Antibody Fv variants against a DUF6968 domain protein

The starting design was an antibody Fv modelled against a DUF6968 domain-containing protein from Hyphomicrobiales, where it sat across a short helix and the neighbouring loops. Nothing here was measured: both the structures and the effects of the mutations are computed predictions. Residues are numbered sequentially along each chain, not by an antibody scheme.

Target sequence, possibly one domain of the protein: MVIATRVLKLRGDNAEIPIRIFAPVEAERSWECTFEIGWPQGVQRKRAAGADAVQALEFALRLIGTLLYSSDLHEAGRLMWDQPGRGYGFPVPNTIRDRLIGDDARLL

Starting design: VH: QVQLVQSGAEVKKPGASVKVSCKASGYTFTDFFMHWVRQAPGQGLEWMGYIDPYADKTKYNEKFKGKATMTSDTSASTAYMELSSLRSDDTAVYYCARLGPESVRSFAYWGQGTTVTVSS VL: DIVMTQSPSTLSASVGDRVTITCKASQSLSKGPAWYQQKPGKAPKLLISDTSKLQSGVPSRFSGSGSGTEFTLTISSLQPDDFATYFCQQASFGIFTFGQGTKLEIK

A model of the two together, with the target as the first chain:
């Protein structure tokens, strides 16, 4: 079940890149939170694991942030949420906080 | 059709500066970064950095920090790169280049190059 | 930064030959390199992106392959128009690096 969405866009043509977050579910040894990133070349589906549903969700949000900021589209300057250069509203692990731009650098 | 047209060749003395222009057409200038690439005589290609003409923000290859200054004029759809304190080893062809729309890791569009010669 | 090393530096070949140019990365690339052709006095021309994706208008005799740290550009049947210098290029973390070039000369 999708519990949250965010739609990013490509600069220039405004092609949409949807991000879908699914409800965390209990697995055998952990909780898992699945998400999808709708890249132009195909949907990327990943999951994060945590000790409970909250931790799984938190780690999923950080993994989304990591994938966005390490993406070719981000590095090329083509990825935006609302406006270019404002960030995407997803947190990242502390080890890569220096990659955050715009509002992400200020608020996350 | 995307076109990048650069200013003409320059001959300068050591210690001078030079400003190379790159006029873009065939796309919305502020939608893409403009990159600069250097090629010294008989040598390979070196990425110098880029400017985001929308945010007026730059990123420089560490080697060229303090040497190159990248700017843009959005009303003229033109990017500029200025080289300061010229030395003979700044002699090179300088290209502007833009990444492709589908291939965002590769330079699909190039200016014709501007030869800068620094001689005493 | 990731260093891209091309071999050979110079390659002599005849029209009709199959030629292969190798590019080695100093560390594994998750997304492979681009390849460019450059003729004297001209800007580089993009041939291949992302290891093997042939660019529009580039003849099908050009192909790319490889993974990890080793990548190749192959010209299946060399034509007179193909004598030029070839460069590979990678992009990571917003940093772009090129191989030193391979000059393809007529034998």
């Amino acid at each position: 079940m999708v519990i949250a969405t965010r739609v990013l866009k490509l600069r220039g043509d405004n092609a949409e890149i949807p991000i879908r977050i699914f409800a965390p579910v209990e697995a055998e040894r952990s909780w898992e939170c699945t998400f999808e990133i709708g890249w132009p070349q195909g949907v990327q589906r990943k999951r994060a694991a945590g000790a409970d549903a909250v931790q799984a969700l938190e780690f999923a949000l950080r993994l989304i942030g990591t994938l966005l900021y390490s993406s070719d589209l981000h590095e090329a300057g083509r990825l935006m949420w609302d406006q270019p250069g404002r960030g995407y509203g997803f947190p990242v692990p502390n080890t890569i906080r220096d990659r955050l731009i715009g509002d992400d650098a200020r608020l996350l | 059709q995307v076109q990048l047209v650069q200013s003409g060749a320059e001959v300068k003395k050591p210690g001078a500066s030079v400003k190379v222009s790159c006029k873009a057409s065939g796309y919305t200038f502020t939608d893409f970064f403009m990159h600069w690439v250097r090629q010294a005589p008989g040598q390979g290609l070196e990425w110098m950095g880029y400017i985001d003409p929308y945010a007026d923000k730059t990123k420089y290859n560490e080697k060229f920090k303090g040497k190159a200054t990248m700017t843009s004029d959005t009303s003229a759809s033109t990017a500029y790169m200025e080289l300061s304190s010229l030395r003979s080893d700044d002699t090179a062809v300088y290209y502007c280049a833009r990444l492709g729309p589908e291939s965002v890791r590769s330079f699909a569009y190039w200016g014709q190059g501007t030869t800068v010669t620094v001689s005493s | 930064d990731i260093v891209m090393t091309q071999s050979p530096s110079t390659l002599s070949a005849s029209v009709g030959d199959r030629v292969t140019i190798t590019c080695k990365a100093s560390q594994s690339l998750s997304k492979g390199p681009a390849w460019y052709q450059q003729k004297p006095g001209k800007a580089p021309k993009l041939l291949i992106s992302d290891t093997s994706k042939l660019q529009s208008g580039v003849p099908s005799r050009f192909s790319g392959s490889g993974s990890g740290t080793e990548f190749t550009l192959t010209i299946s049947s060399l034509q007179p128009d193909d004598f030029a210098t070839y460069f590979c290029q990678q992009a990571s973390f917003g940093i772009f690096t090129f191989g030193q070039g391979t000059k393809l000369e007529i034998k």

On the target's helix, heavy-chain Arg105 and light-chain Lys31 formed salt bridges with Asp72. Heavy-chain Phe33, Leu99 and Val104 gathered around target Ala76, and the backbone of light-chain Phe93 and Gly94 hydrogen-bonded to target Glu75. Beside the helix, heavy-chain Phe32 and Pro101 met target Arg78, while heavy-chain Thr30 and Asp52 held target Arg11. Heavy-chain Asp31 and Tyr54 rested against target Gly12 and Pro84, respectively. Each step was made from, and compared with, the parent sequence, meaning the best design up to that point.

1. Heavy-chain F32D+F33N replaced two aromatic rings, Phe32 lying against target Arg78 and Phe33 against target Ala76 and Gly77. The variant was far less likely to bind, by the model, and could not be placed reliably on the target. Small polar side chains probably could not supply the packing of the rings, though the effects of the two mutations could not be separated.

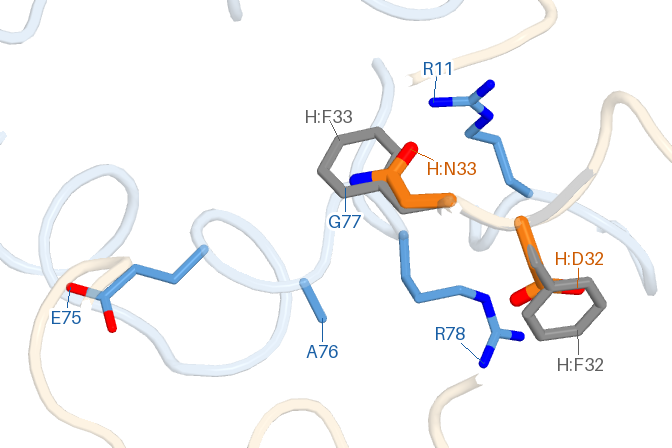
Heavy-chain F32D+F33N laid onto the earlier design's pose near target Ala76, Gly77 and Arg78, with old side chains gray, new ones orange and target residues blue. Dashes in these pictures mark polar contacts in a single prediction; the text follows the consensus of the predictions, so the two can differ.

2. Heavy-chain R105H changed the arginine that leaned on target Asp72 and formed a salt bridge with it. Predicted affinity was much lower, and no dependable binding mode emerged. Histidine is shorter and mostly neutral, so it was presumably a poor partner for the carboxylate.

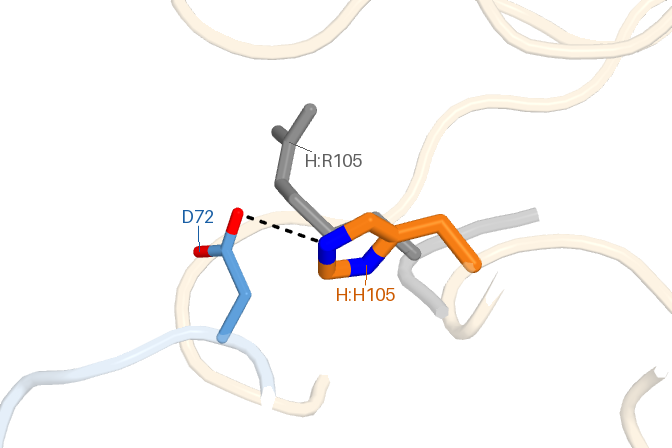
Heavy-chain R105H with target Asp72.

3. Heavy-chain L99M exchanged the leucine touching target Ala76 for another hydrophobic residue. This variant was predicted to bind far more weakly, and its position on the target was uncertain. The branched shape of leucine may have fitted against the alanine better than a longer, more flexible methionine, but there were no trustworthy contacts to confirm that.

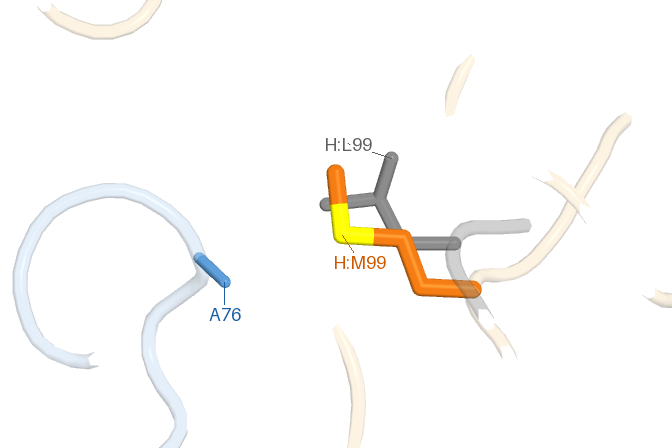
Heavy-chain L99M with target Ala76.

4. The next step was heavy-chain D31N + light-chain F93Y. Asp31 had rested on target Gly12, and Phe93 had made a backbone hydrogen bond to target Glu75. Predicted affinity was essentially unchanged, and the starting design remained the parent sequence. Asn31 kept the Gly12 contact, while Tyr93 lay against target Arg99 without the Glu75 bond. Both mutations roughly preserved side-chain shape, which may be why the pair was tolerated.

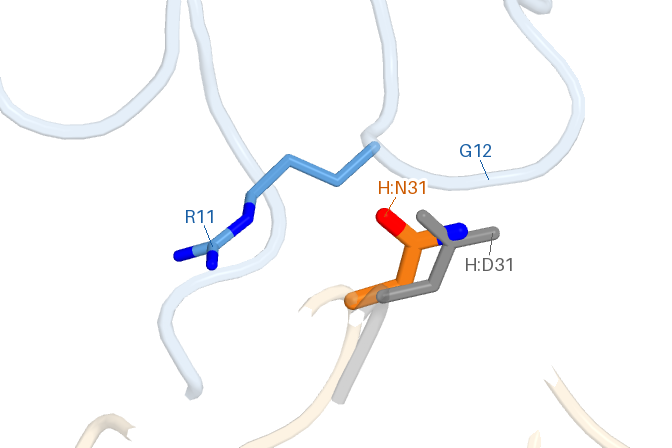
Heavy-chain D31N beside target Arg11 and Gly12.

5. Heavy-chain P101Y altered a CDR-H3 proline whose contact was a backbone hydrogen bond to target Arg78. The variant was predicted to bind more tightly and became the parent sequence. Tyr101 retained that bond, packed against target Arg78 and Asp13, and hydrogen-bonded to Asp13. A ring with a polar tip suits such a pair of charged side chains, and its contacts apparently outweighed two losses: heavy-chain Val104 no longer touched target Leu73, and light-chain Gly94 gave up its bond to target Glu75.

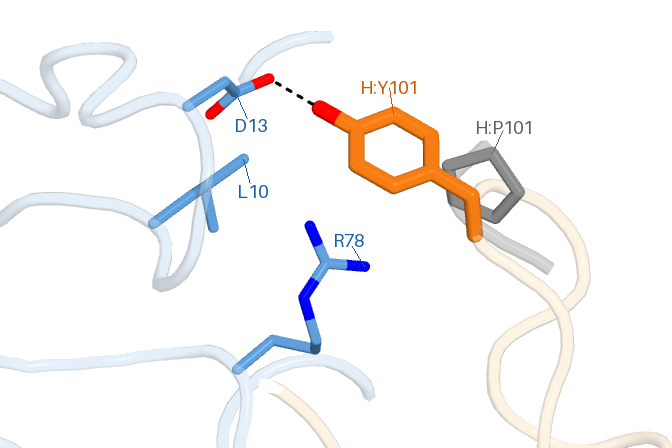
Heavy-chain P101Y among target Leu10, Asp13 and Arg78.

6. Light-chain K31Y replaced a CDR-L1 lysine that formed a salt bridge with target Asp72 and, in this parent sequence, also hydrogen-bonded to the backbone of target Ser70. By the model, binding became much less likely, with no convincing arrangement of the complex. Tyrosine can donate a hydrogen bond but is bulky and uncharged, which suggested that Asp72 needed a positive partner from the light chain too.

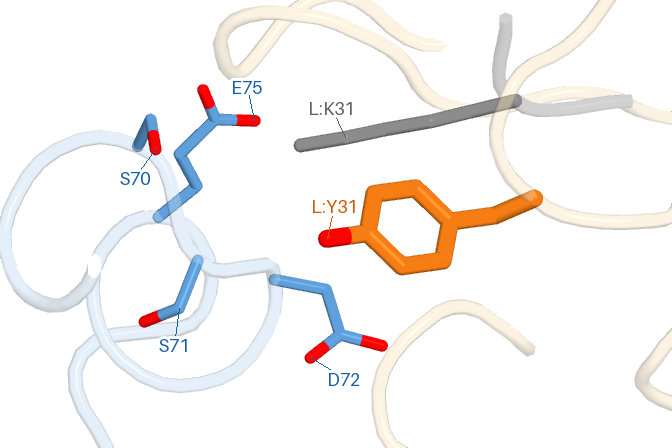
Light-chain K31Y near target Ser70, Ser71, Asp72 and Glu75.

7. Heavy-chain R105E reversed the charge of the other residue paired with target Asp72. Predicted affinity was far lower, and the Fv found no well-defined position. A glutamate here would both remove the salt bridge and face a like charge, a plausible cause of the drop.

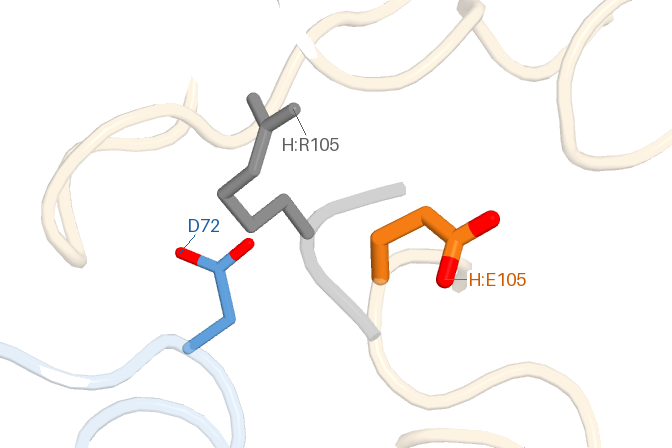
Heavy-chain R105E with target Asp72.

8. Heavy-chain Y54Q removed the CDR-H2 ring lying on target Pro84. The variant was predicted to bind more weakly. Gln54 still touched Pro84, so the difference probably lay in the quality of the contact: an aromatic face stacks well on a proline ring, whereas glutamine offers a narrower, more mobile surface.

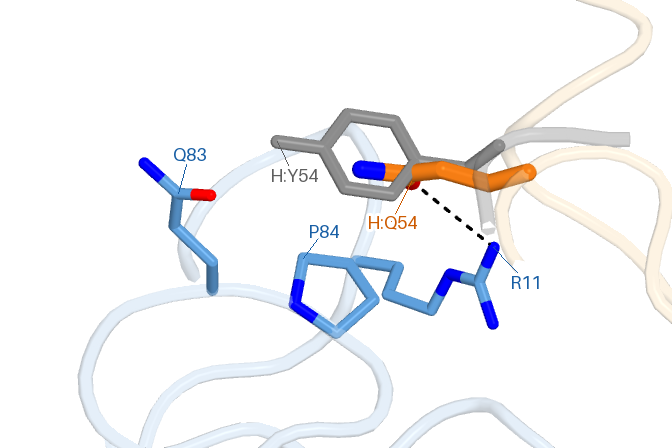
Heavy-chain Y54Q near target Arg11, Gln83 and Pro84.

9. Heavy-chain Y101N+R105H changed both the tyrosine spanning target Asp13 and Arg78 and the arginine paired with target Asp72. Predicted affinity was lower. Asn101 kept only the backbone bond to Arg78 and His105 merely grazed Asp72, although heavy-chain Val104 regained target Leu73. Losing the ring contacts and the salt bridge probably both mattered. The contacts did not explain why this complex held its position when R105H alone, in step 2, had not.

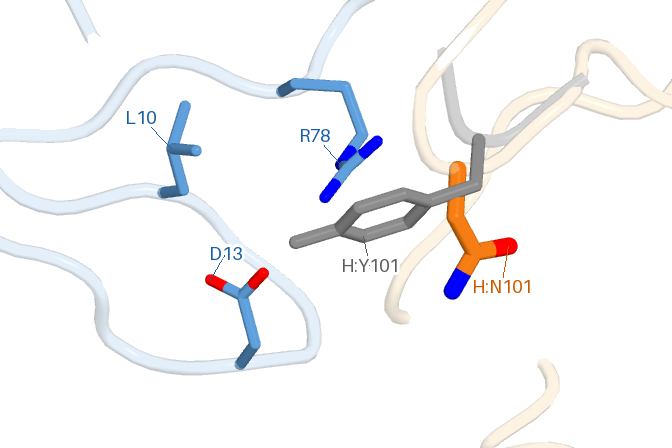
Heavy-chain Y101N among target Leu10, Asp13 and Arg78.

10. Light-chain F93R replaced a CDR-L3 phenylalanine that bonded through its backbone to target Glu75 and by now also lay against target Arg99. The variant was more likely to bind, by the model, and the mutation joined heavy-chain P101Y in the parent sequence. Arg93 kept the backbone bond, and light-chain Gly94 recovered its own bond to Glu75. The loop may have settled better against that acidic residue. However, Arg93 also brought a positive charge close to target Arg99, so the contacts explained the gain only in part.

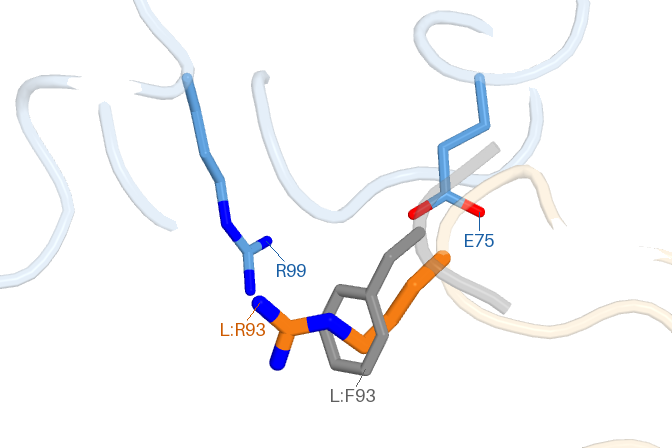
Light-chain F93R with target Glu75 and Arg99.

11. Heavy-chain F33L+V104E changed the ring over target Ala76 and Gly77 and the valine then touching target Asp72. The pair was predicted to bind much more weakly. Yet Leu33 kept the same partners, and Glu104 reached target Leu73 and Ala76 and formed a salt bridge with target Arg78, so the contacts alone did not account for the loss. Leucine may have covered less surface, or partly burying a carboxylate near acidic Asp72 may have cost more than the bridge returned.

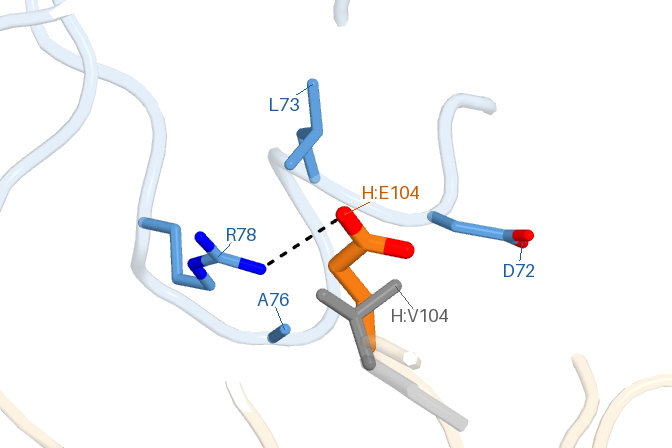
Heavy-chain V104E among target Asp72, Leu73, Ala76 and Arg78.

12. Heavy-chain F32E+Y101W altered both rings that lay against target Arg78, the tyrosine also being bonded to target Asp13. Predicted affinity came out far lower. Glu32 formed a salt bridge with Arg78, but Trp101 only brushed that residue and lost Asp13. The backbone of heavy-chain Leu99 and Gly100 now bonded to Arg78, which also sat near the like charge of heavy-chain Arg98. The site seemed to have rearranged unfavorably, and either mutation could have been responsible.

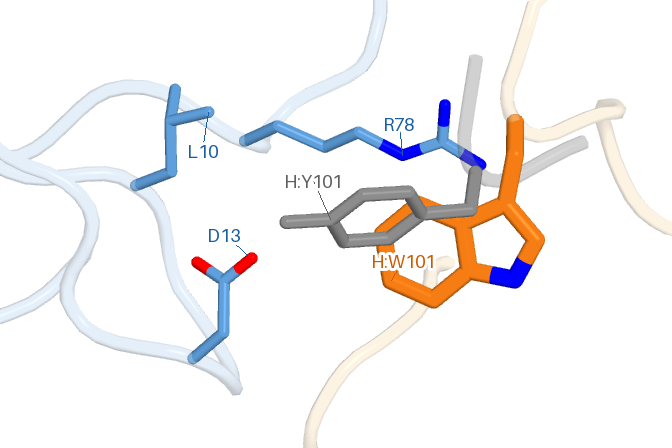
Heavy-chain Y101W among target Leu10, Asp13 and Arg78.

13. Heavy-chain Y54S + light-chain R93Y replaced the ring on target Pro84 and the arginine beside target Glu75 and Arg99. By the model, this variant was far less likely to bind. Ser54 left Pro84 and hydrogen-bonded to target Arg11, while Tyr93 kept the backbone bond to Glu75 and rested on Arg99. Steps 8 and 10 suggested a cost at each position, although their shares remained unknown.

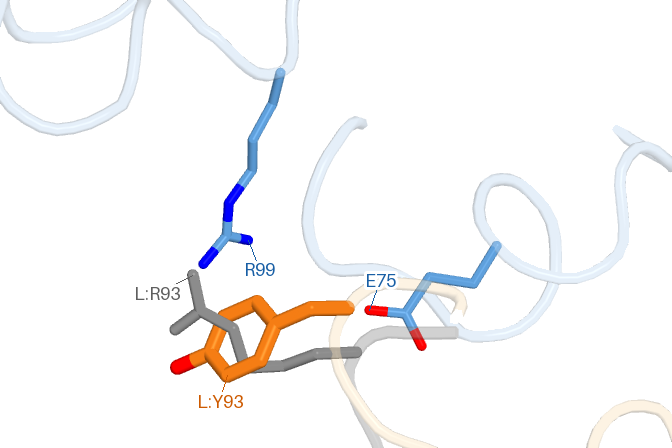
Light-chain R93Y with target Glu75 and Arg99.

14. Heavy-chain F33W+A55N enlarged the ring over target Ala76 and Gly77 and changed a CDR-H2 alanine that had no consistent contact. Predicted affinity was higher, and both mutations entered the parent sequence. Trp33 extended its packing to target Glu75, Asn55 lightly touched target Pro84 and Gly85, and light-chain Gly94 again lost its bond to Glu75. Broader coverage of the helix end by the indole was a plausible reason, but neither mutation was tried alone.

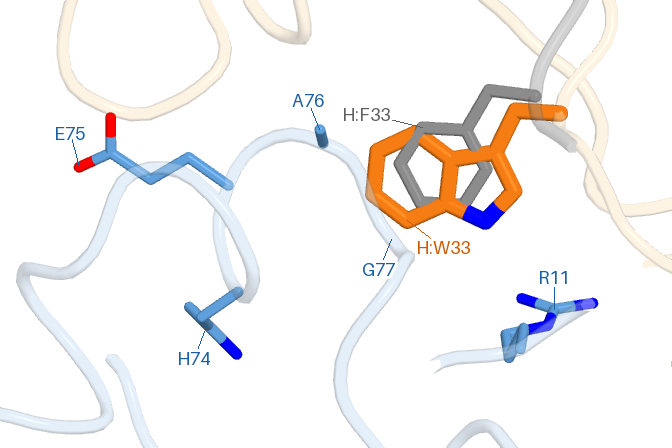
Heavy-chain F33W near target Arg11, His74, Glu75, Ala76 and Gly77.

15. Light-chain A91S added a hydroxyl to a CDR-L3 residue with no lasting contact to the target. Predicted affinity stayed about level, and the parent sequence was kept. Ser91 did not engage the target either, which probably explained the indifference.

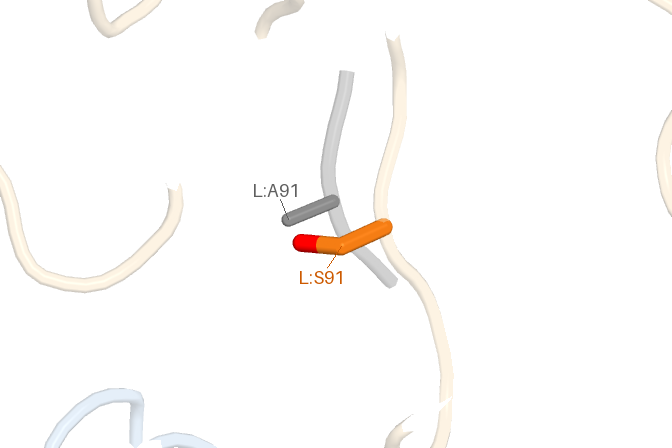
Light-chain A91S, with no target residue near enough to be drawn.

The highest-ranked design was that of step 14, carrying heavy-chain F33W+A55N+P101Y and light-chain F93R. It was predicted to bind far more tightly than the starting design, and its interface was modelled with confidence.

Final design: VH: QVQLVQSGAEVKKPGASVKVSCKASGYTFTDFWMHWVRQAPGQGLEWMGYIDPYNDKTKYNEKFKGKATMTSDTSASTAYMELSSLRSDDTAVYYCARLGYESVRSFAYWGQGTTVTVSS VL: DIVMTQSPSTLSASVGDRVTITCKASQSLSKGPAWYQQKPGKAPKLLISDTSKLQSGVPSRFSGSGSGTEFTLTISSLQPDDFATYFCQQASRGIFTFGQGTKLEIK

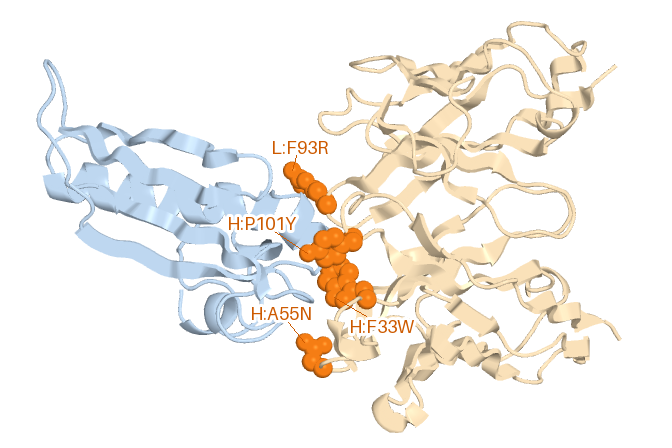
The whole final complex, with the target pale blue, the binder pale orange and the side chains that differ from the start as orange spheres.

Taken together, the predictions favored a binder that met target Asp72 with long, positive side chains at heavy-chain 105 and light-chain 31, the lysine also bridging to target Glu75 in the final design. Around target Ala76 they favored a hydrophobic cover of heavy-chain Leu99, Val104 and a large aromatic at 33, best as tryptophan accompanied by Asn55. The target's loops were best matched by heavy-chain rings: Phe32 on Arg78, Tyr101 across Arg78 and Asp13, and Tyr54 on Pro84. Arginine was the preferred residue at light-chain 93, beside target Glu75. Heavy-chain Thr30 and Asp52 held target Arg11 in both the starting and final designs but were never varied.

The predictions disfavored removing either positive partner of target Asp72, exchanging the heavy-chain rings for smaller polar residues, and even the conservative methionine at heavy-chain 99. They also gave no support to aiming acidic residues at target Arg78: both double mutants that did so gained a salt bridge, yet were predicted to bind far more weakly.